Student: The target is thioredoxin from Planococcaceae.

Target sequence: MEEWSIDQWNKERTNTEQTALFVYTTMCGTCQVAEKMLAIIQTMRPNLRIGKINVQFASQLVEQYKIESVPCLLVEKQGNMEQKLYAFQSVPYLLEIFDKKTLT

Starting binder: PLSPEDERKLRALKRLAKRLLEEEDNPENLAILAESLVAAAARISPEAAEEVLMIVKERVKRADEESKRRFFAHLKRHHPGFYEIARRVIGQ

In silico complex, binder last:
């Protein structure tokens, strides 16, 4: 999973139909497991654009998206916020989030 | 028989499973990842789920006895359906 800046996140979310950003911090065991689960998701959906950002460098995003804790997954479709997820409960559930049709 | 795309997914998933399970030393996290990997493989086919479960088996067999107890205790508490499968397949 590639490390993204805020500028890279904004480029990806405006240039793809679906993007996700994993917001994490170092020395966070739940973040490490969540990242591994997202690696499984990426394997099942190779074309899905997923990046990560350390919350330490993401204060602007914390304010913009009202991020309350880490790990956090931001999911956007067609440049619009679809979900802000804190619970990485299951891989099938996460896959359904990405497989869900967008509002058109 | 699997489609070429599903064969690629399964190969990639098996490579990832070997890496993720080897890198994870915490038994509760190992249990989470094991269930997640097998559940992902099951979306490809039941046969794919069996192949990934064998990878899980090989990793869990190398764990010490305390780690095995914690692994199965976590599955029994949080993933009881998978626990029953894992107990039979891995407990051998």
């Amino acid at each position: 999973m590639e490390e993204w800046s805020i500028d890279q996140w904004n480029k990806e979310r405006t240039n793809t139909e679906q993007t996700a950003l994993f917001v994490y911090t170092t020395m966070c065991g739940t973040c490490q497991v969540a990242e591994k689960m997202l690696a499984i998701i990426q394997t099942m959906r190779p074309n899905l654009r997923i990046g990560k950002i350390n919350v330490q460098f993401a204060s602007q995003l914390v304010e913009q998206y009202k991020i309350e804790s880490v790990p956090c997954l931001l999911v956007e479709k067609q440049g619009n916020m679809e979900q802000k997820l804190y619970a990485f409960q299951s891989v099938p559930y996460l896959l359904e989030i990405f497989d869900k049709k967008t509002l058109t | 028989p699997l489609s070429p795309e599903d064969e690629r997914k399964l190969r990639a998933l098996k490579r990832l499973a070997k890496r993720l399970l080897e890198e994870e030393d915490n038994p509760e996290n190992l249990a989470i990842l094991a269930e997640s990997l097998v559940a992902a493989a099951a979306r490809i086919s039941p046969e794919a789920a069996e192949e990934v479960l064998m990878i899980v088996k090989e990793r869990v067999k190398r764990a010490d006895e305390e780690s095995k107890r914690r692994f199965f205790a976590h599955l029994k508490r949080h993933h009881p359906g998978f626990y029953e499968i894992a107990r039979r397949v891995i407990g051998q």

All structures, and all verdicts on whether a mutation strengthens, weakens or maintains binding, are computed rather than measured. What does L13→Q do to the binder?

Tutor: The predicted effect is strongly negative. L13, on the binder's first helix, rests against target T43, whereas glutamine only grazes T43 and M44. Binder I44 also loses its contact with target M44, although binder R43 gains one. A polar amide is probably a poor substitute for leucine on this largely nonpolar patch.

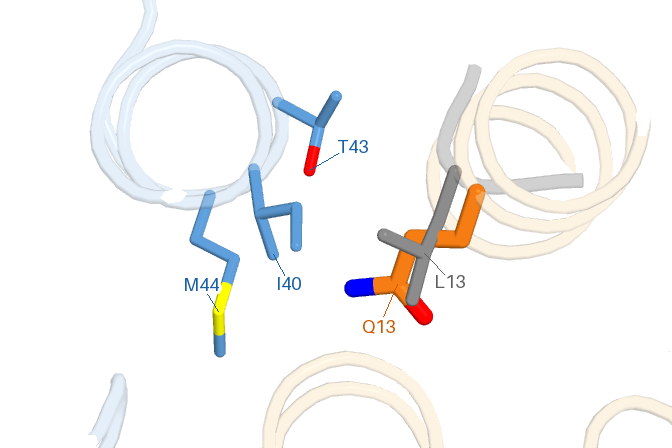
Binder L13→Q beside target I40, T43 and M44, with the old side chain in gray, the new one in orange and target residues in blue. These views use one predicted model apiece and draw its polar contacts as dashes; some don't hold up in repeat predictions, and the text doesn't count them.

Student: What about L13→A with N29→D and I32→A?

Tutor: That is computed to be highly unfavorable, and no reliable bound arrangement emerges. In the starting design, L13 meets target T43, while N29 and I32 on the second helix meet target V33. Two alanines plausibly remove too much packing surface, but the three effects cannot be separated.

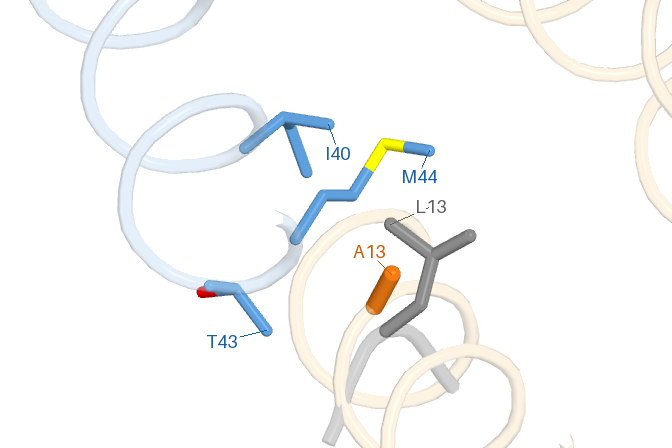
Binder L13→A with target I40, T43 and M44.

Student: And K9→D, A12→S and L13→Y together?

Tutor: This variant has a large negative predicted effect and cannot be placed on the target with confidence. Originally, binder K9 hydrogen-bonds to the backbone of target M44, A12 skims target T43, and L13 sits against it. Aspartate cannot donate that bond, and tyrosine may crowd the patch.

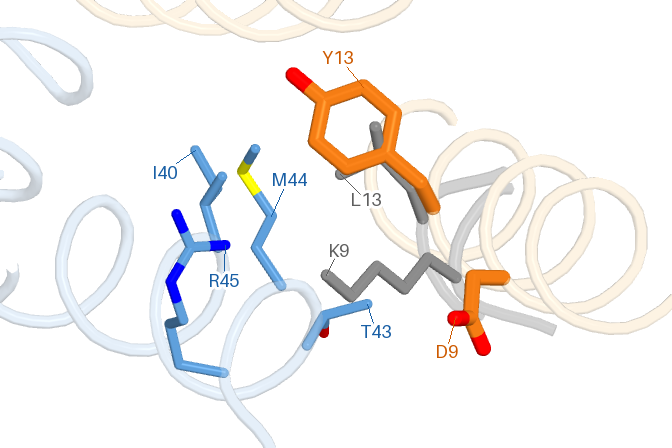
Binder L13→Y and K9→D with target I40, T43, M44 and R45.

Student: How does the binder fare with L20→R, N29→S and A40→S?

Tutor: The set is computed to be very unfavorable, leaving the binding mode uncertain. Binder L20 normally lies against target K36 and I40, N29 against target V33, and A40 against target M44. Arginine would bring a positive charge near that lysine, and serine a hydroxyl near the methionine, so either could contribute.

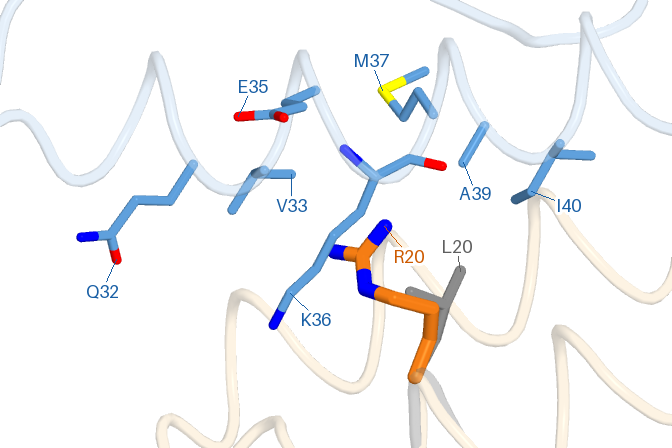
Binder L20→R, laid onto the earlier design's pose, with nearby target residues including K36, A39 and I40.

Student: What happens with E24→V, S36→I and R43→P?

Tutor: The predicted effect is sharply negative, with no dependable model of the complex. The mutations remove the side chains behind two salt bridges, from binder loop residue E24 to target K36 and from binder R43 to target D99. Proline may also distort the second helix, and isoleucine may not fit where binder S36 meets target V91.

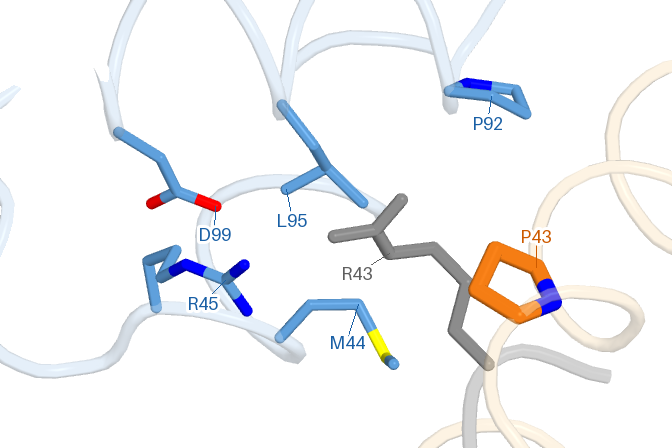
Binder R43→P with target M44, R45, P92, L95 and D99.

Student: What does I44→V do alone?

Tutor: It is predicted to be about neutral, so the starting design remains the current lead. Binder I44, on the second helix, leans on target M44, which the shorter valine scarcely reaches. That contact appears to contribute little.

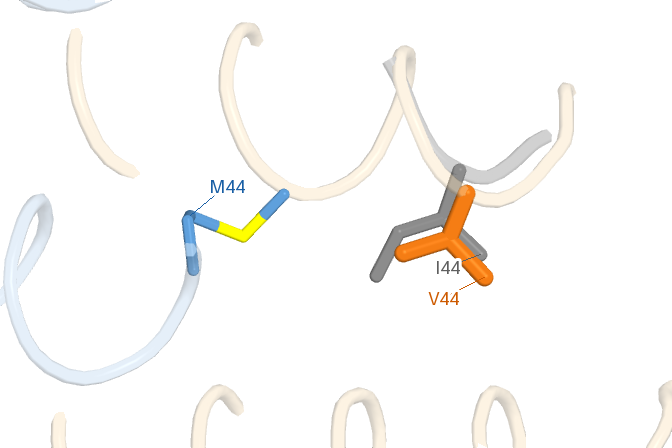
Binder I44→V next to target M44.

Student: And A40→L, one helical turn earlier?

Tutor: That mutation is computed to be strongly unfavorable. Binder A40 sits against target M44, but leucine reaches target V91 and L95 instead. Other contacts shift too: some appear, while binder L13, L16 and A39 lose target T43, A39 and P92, respectively. The larger side chain seems to alter how both helices settle.

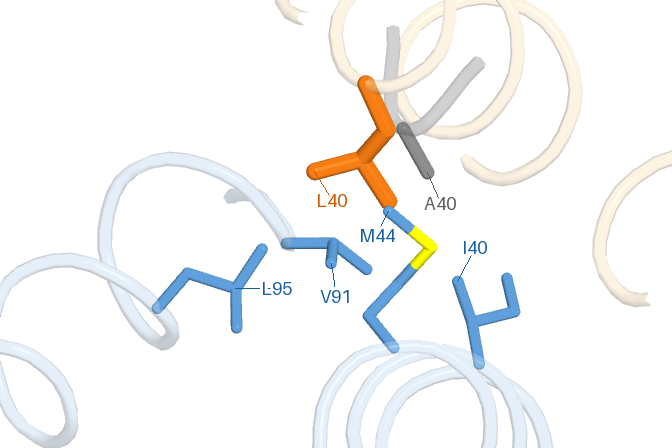
Binder A40→L among target I40, M44, V91 and L95.

Student: How does I32→Y compare with the current lead?

Tutor: Predicted binding is essentially unchanged, and the mutation is not kept. Tyrosine retains isoleucine's contact with target V33, adds target M37 and hydrogen-bonds to the backbone of target F88. There seems to be room for a ring here, but extra contacts do not automatically improve a design.

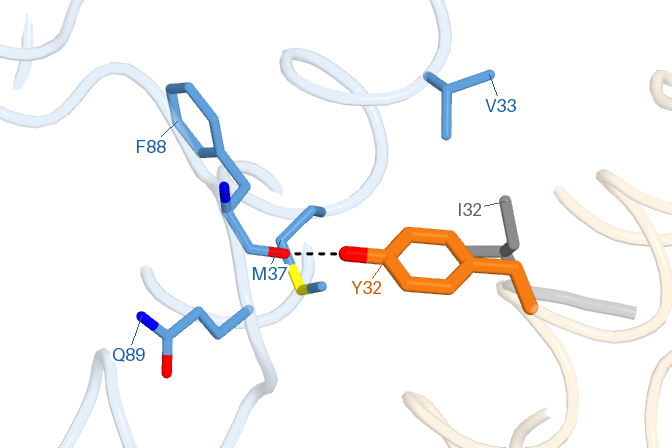
Binder I32→Y with target V33, M37, F88 and Q89.

Student: What about combining L13→Y, L20→E and N29→L?

Tutor: The predicted effect is heavily negative, and the variant has no trustworthy placement. It replaces two leucines that between them cover target T43, K36 and I40, along with the asparagine at target V33. Putting a bulky ring and a charge on the first helix's nonpolar face is a plausible cause.

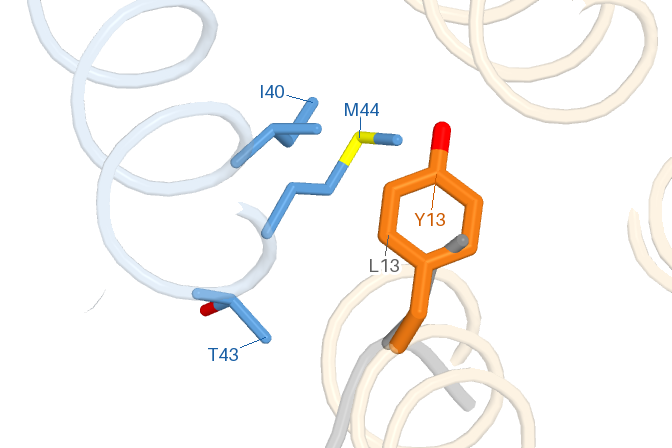
Binder L13→Y near target I40, T43 and M44.

Student: And K9→Y by itself?

Tutor: It is computed to be very unfavorable. Tyrosine touches target P46, but lysine's hydrogen bond to the backbone of target M44 disappears, as does the contact between binder L13 and target T43. Those losses apparently outweigh any relief from removing a positive charge near target R45.

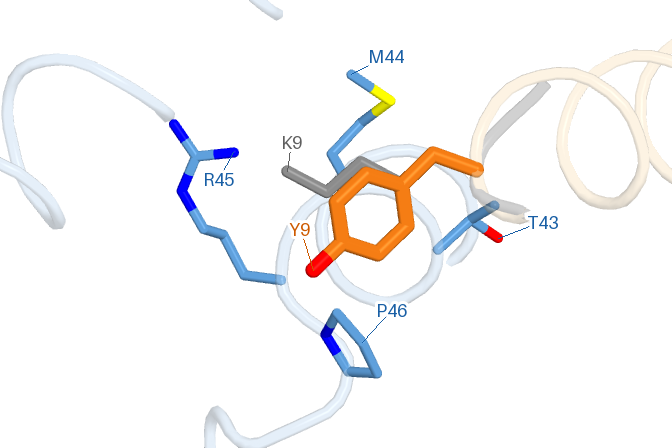
Binder K9→Y with target T43, M44, R45 and P46.

Student: What comes of N29→D, E35→H and R43→E?

Tutor: The predicted effect is positive, and this variant becomes the current lead. Binder R43 touches target L95 and pairs with D99, but lies near the positive R45. Glutamate reverses that arrangement, forming a salt bridge with target R45 and touching M44 while sitting near the negative D99.

Binder D29 keeps the contact with target V33, H35 brushes target S90 and P92 where E35 has no steady partner, and I32 gains target M37. The new charge pairing is an attractive explanation, though no variant isolates it.

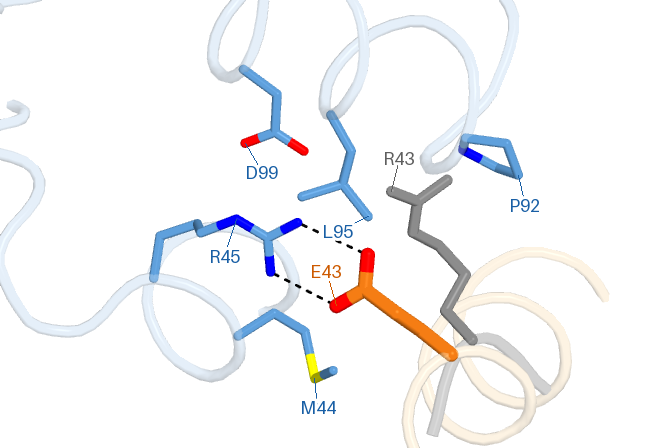
Binder R43→E with target M44, R45, P92, L95 and D99.

Student: On that background, what does L13→F do?

Tutor: It has a large negative predicted effect. In the current lead, L13 meets target T43 and M44, whereas phenylalanine meets I40 and T43. Binder K9 loses both its packing and its hydrogen bond with target M44, although binder S36 gains a bond to the backbone of target V91. The ring may push this end of the first helix out of position.

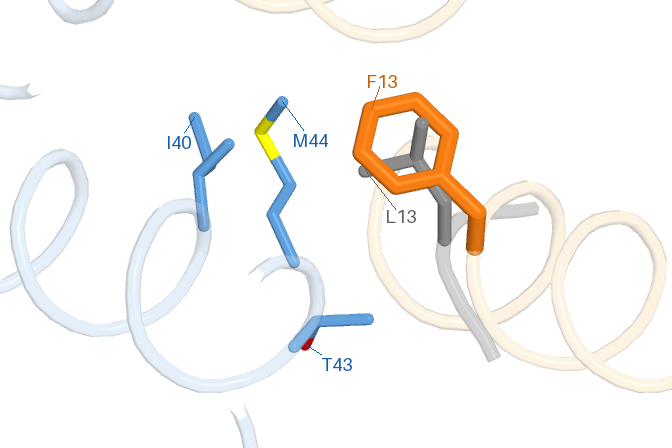
Binder L13→F beside target I40, T43 and M44.

Student: How about I32→T, S36→V and A40→I?

Tutor: Together they are computed to be highly unfavorable, with no convincing bound structure. The replaced residues face target V33, M37, V91 and M44. All three new side chains branch close to the backbone, and at binder positions 36 and 40 that added bulk could hold the helix away from the target.

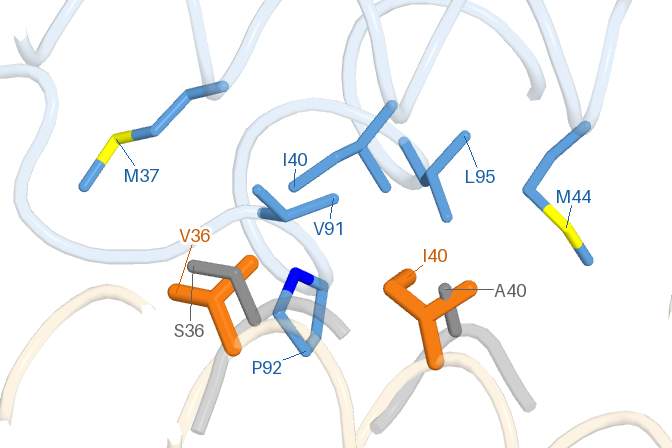
Binder A40→I and S36→V with target M37, I40, M44, V91, P92 and L95.

Student: And L16→M, D29→K and A40→E?

Tutor: Here the predicted effect is strongly negative. Binder M16 keeps leucine's contacts with target A39 and I40 and adds T43, while binder K29 still meets target V33. Glutamate goes beyond alanine's contact with target M44 to touch I40 and V91 too, and binder K9 loses its hydrogen bond. Placing a charge among nonpolar residues is probably costly, although the other mutations may share the blame.

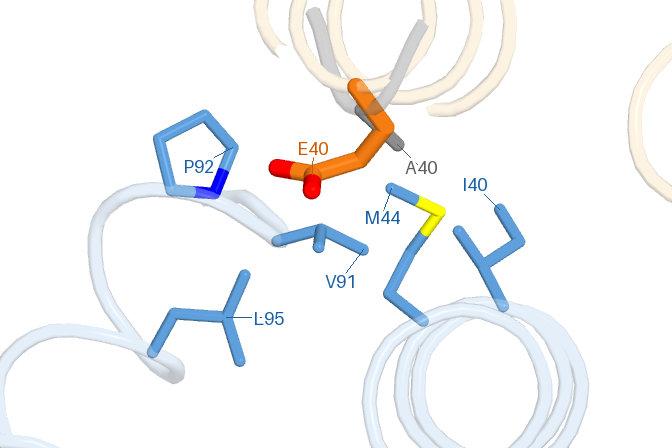
Binder A40→E among target I40, M44, V91, P92 and L95.

Student: What does S36→G do?

Tutor: It is computed to be favorable and is carried into the current lead. Serine rests against target V91, while glycine only grazes V91 and I40. Nearby, binder L33 gains target V33 as binder I32 loses it, and binder H35 settles against target P92. Glycine usually costs helix stability, but removing the side chain here may let the neighbors fit better.

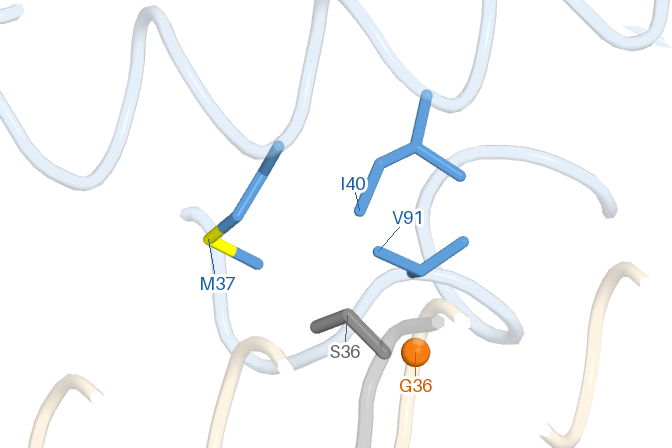
Binder S36→G with target M37, I40 and V91.

Student: What about L16→N, L33→Y and E43→D?

Tutor: The predicted effect is severely negative, and where the variant would sit is unclear. In the current lead, L16 covers target A39 and I40, L33 covers target V33 and K36, and E43 pairs with target R45. Asparagine may be too polar, tyrosine too large or aspartate too short to preserve those interactions.

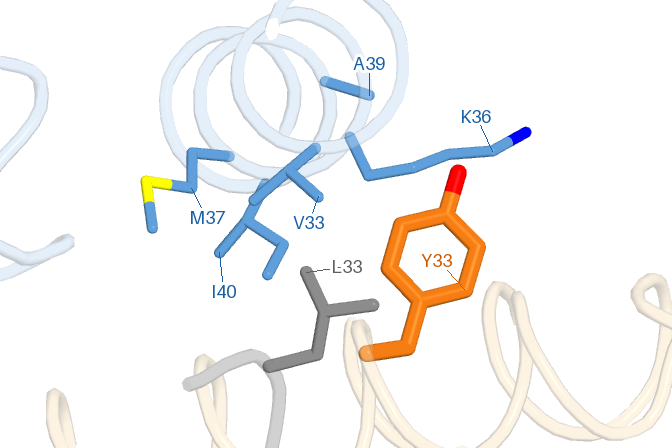
Binder L33→Y with target V33, K36, M37, A39 and I40.

Student: And I32→V alone?

Tutor: Computed binding stays about level, so the current lead keeps isoleucine. Both side chains reach target M37, which suggests that the smaller valine supplies enough nonpolar surface here.

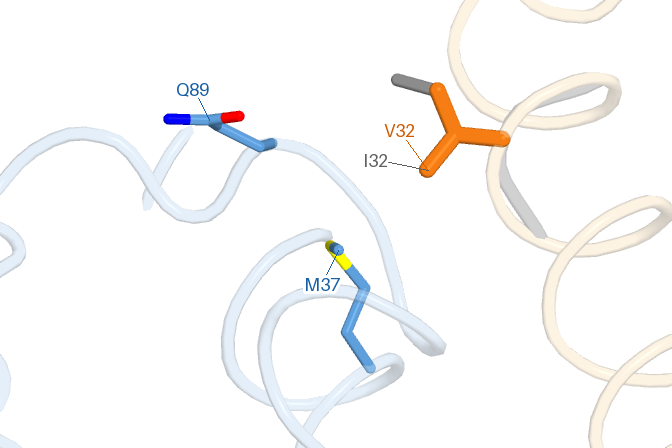
Binder I32→V near target M37 and Q89.

Student: How do L13→V, L16→V and L37→R fare?

Tutor: They are computed to be very unfavorable, and no well-defined complex results. The three binder leucines together cover target A39, I40, T43 and M44. Valines have less reach and suit helices less well, while arginine would put a charge by target I40. Any of these could disrupt the packing.

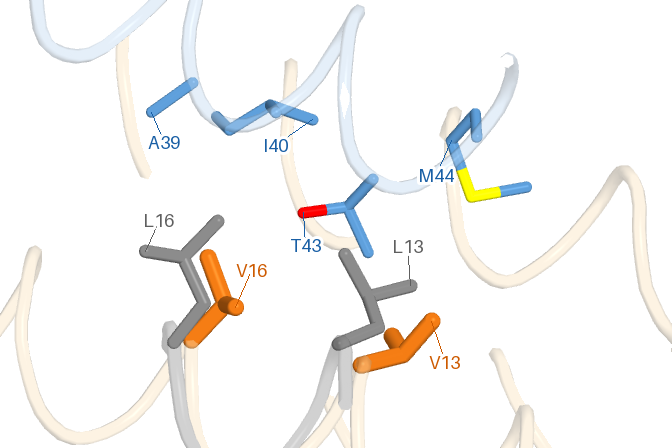
Binder L16→V and L13→V, laid onto the earlier design's pose, with target A39, I40, T43 and M44.

Student: What does I44→M do?

Tutor: Its predicted effect is roughly neutral, and it is not adopted. The binder's new methionine touches target M44 just as isoleucine does, while binder E43 loses its contact with that residue. As with valine, the position seems tolerant of another nonpolar side chain.

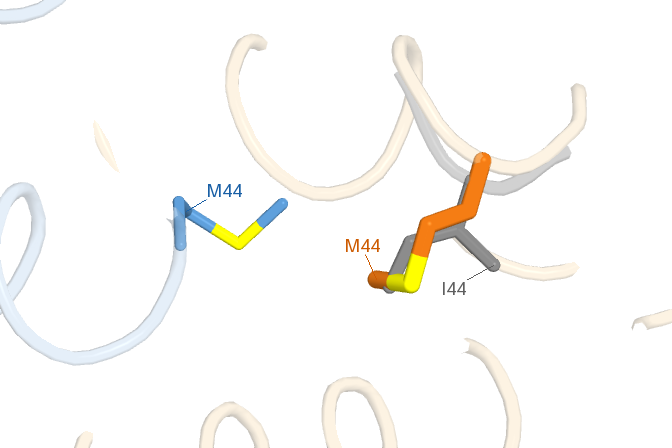
Binder I44→M next to target M44.

Student: Which design is best overall?

Tutor: The one carrying N29→D, E35→H, S36→G and R43→E. It is predicted to bind better than the starting design, and its interface is modelled with confidence.

Final binder: PLSPEDERKLRALKRLAKRLLEEEDNPEDLAILAHGLVAAAAEISPEAAEEVLMIVKERVKRADEESKRRFFAHLKRHHPGFYEIARRVIGQ

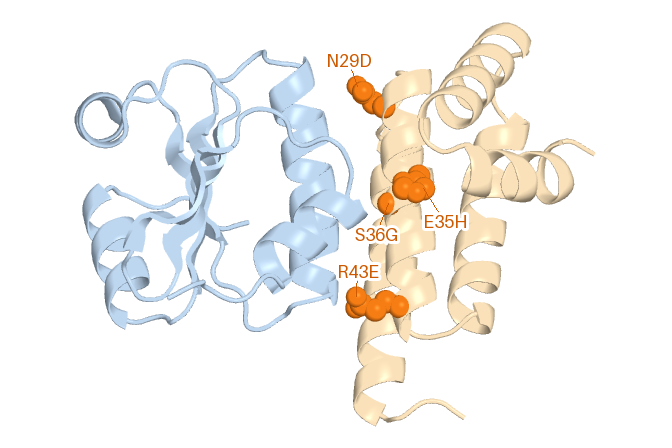
The whole final complex, with the target in pale blue, the binder in pale orange and side chains that differ from the start as orange spheres.

Student: So what does this target want from a binder?

Tutor: The predictions favor a closely fitting nonpolar face, with binder leucines 13, 16, 20, 33 and 37 covering the target helix from V33 to M44. The evidence is clearest at position 13, where glutamine and phenylalanine are each strongly unfavorable. The other leucines change only in combinations, so their individual importance is less certain.

On the binder's second helix, the predictions favor small residues facing target V91 and M44: glycine at 36 and alanine at 40. Binder positions 32 and 44 are more forgiving, with valine or tyrosine tolerated at 32 and valine or methionine at 44.

Around that core, the favored design has K9 bonding to the backbone of target M44, E24 pairing with target K36, and E43 pairing with target R45, though the benefit of E43 is seen only alongside D29 and H35. The predictions argue against adding bulk at binder position 40, giving up the K9 hydrogen bond, or bringing polar and charged side chains into the leucine face.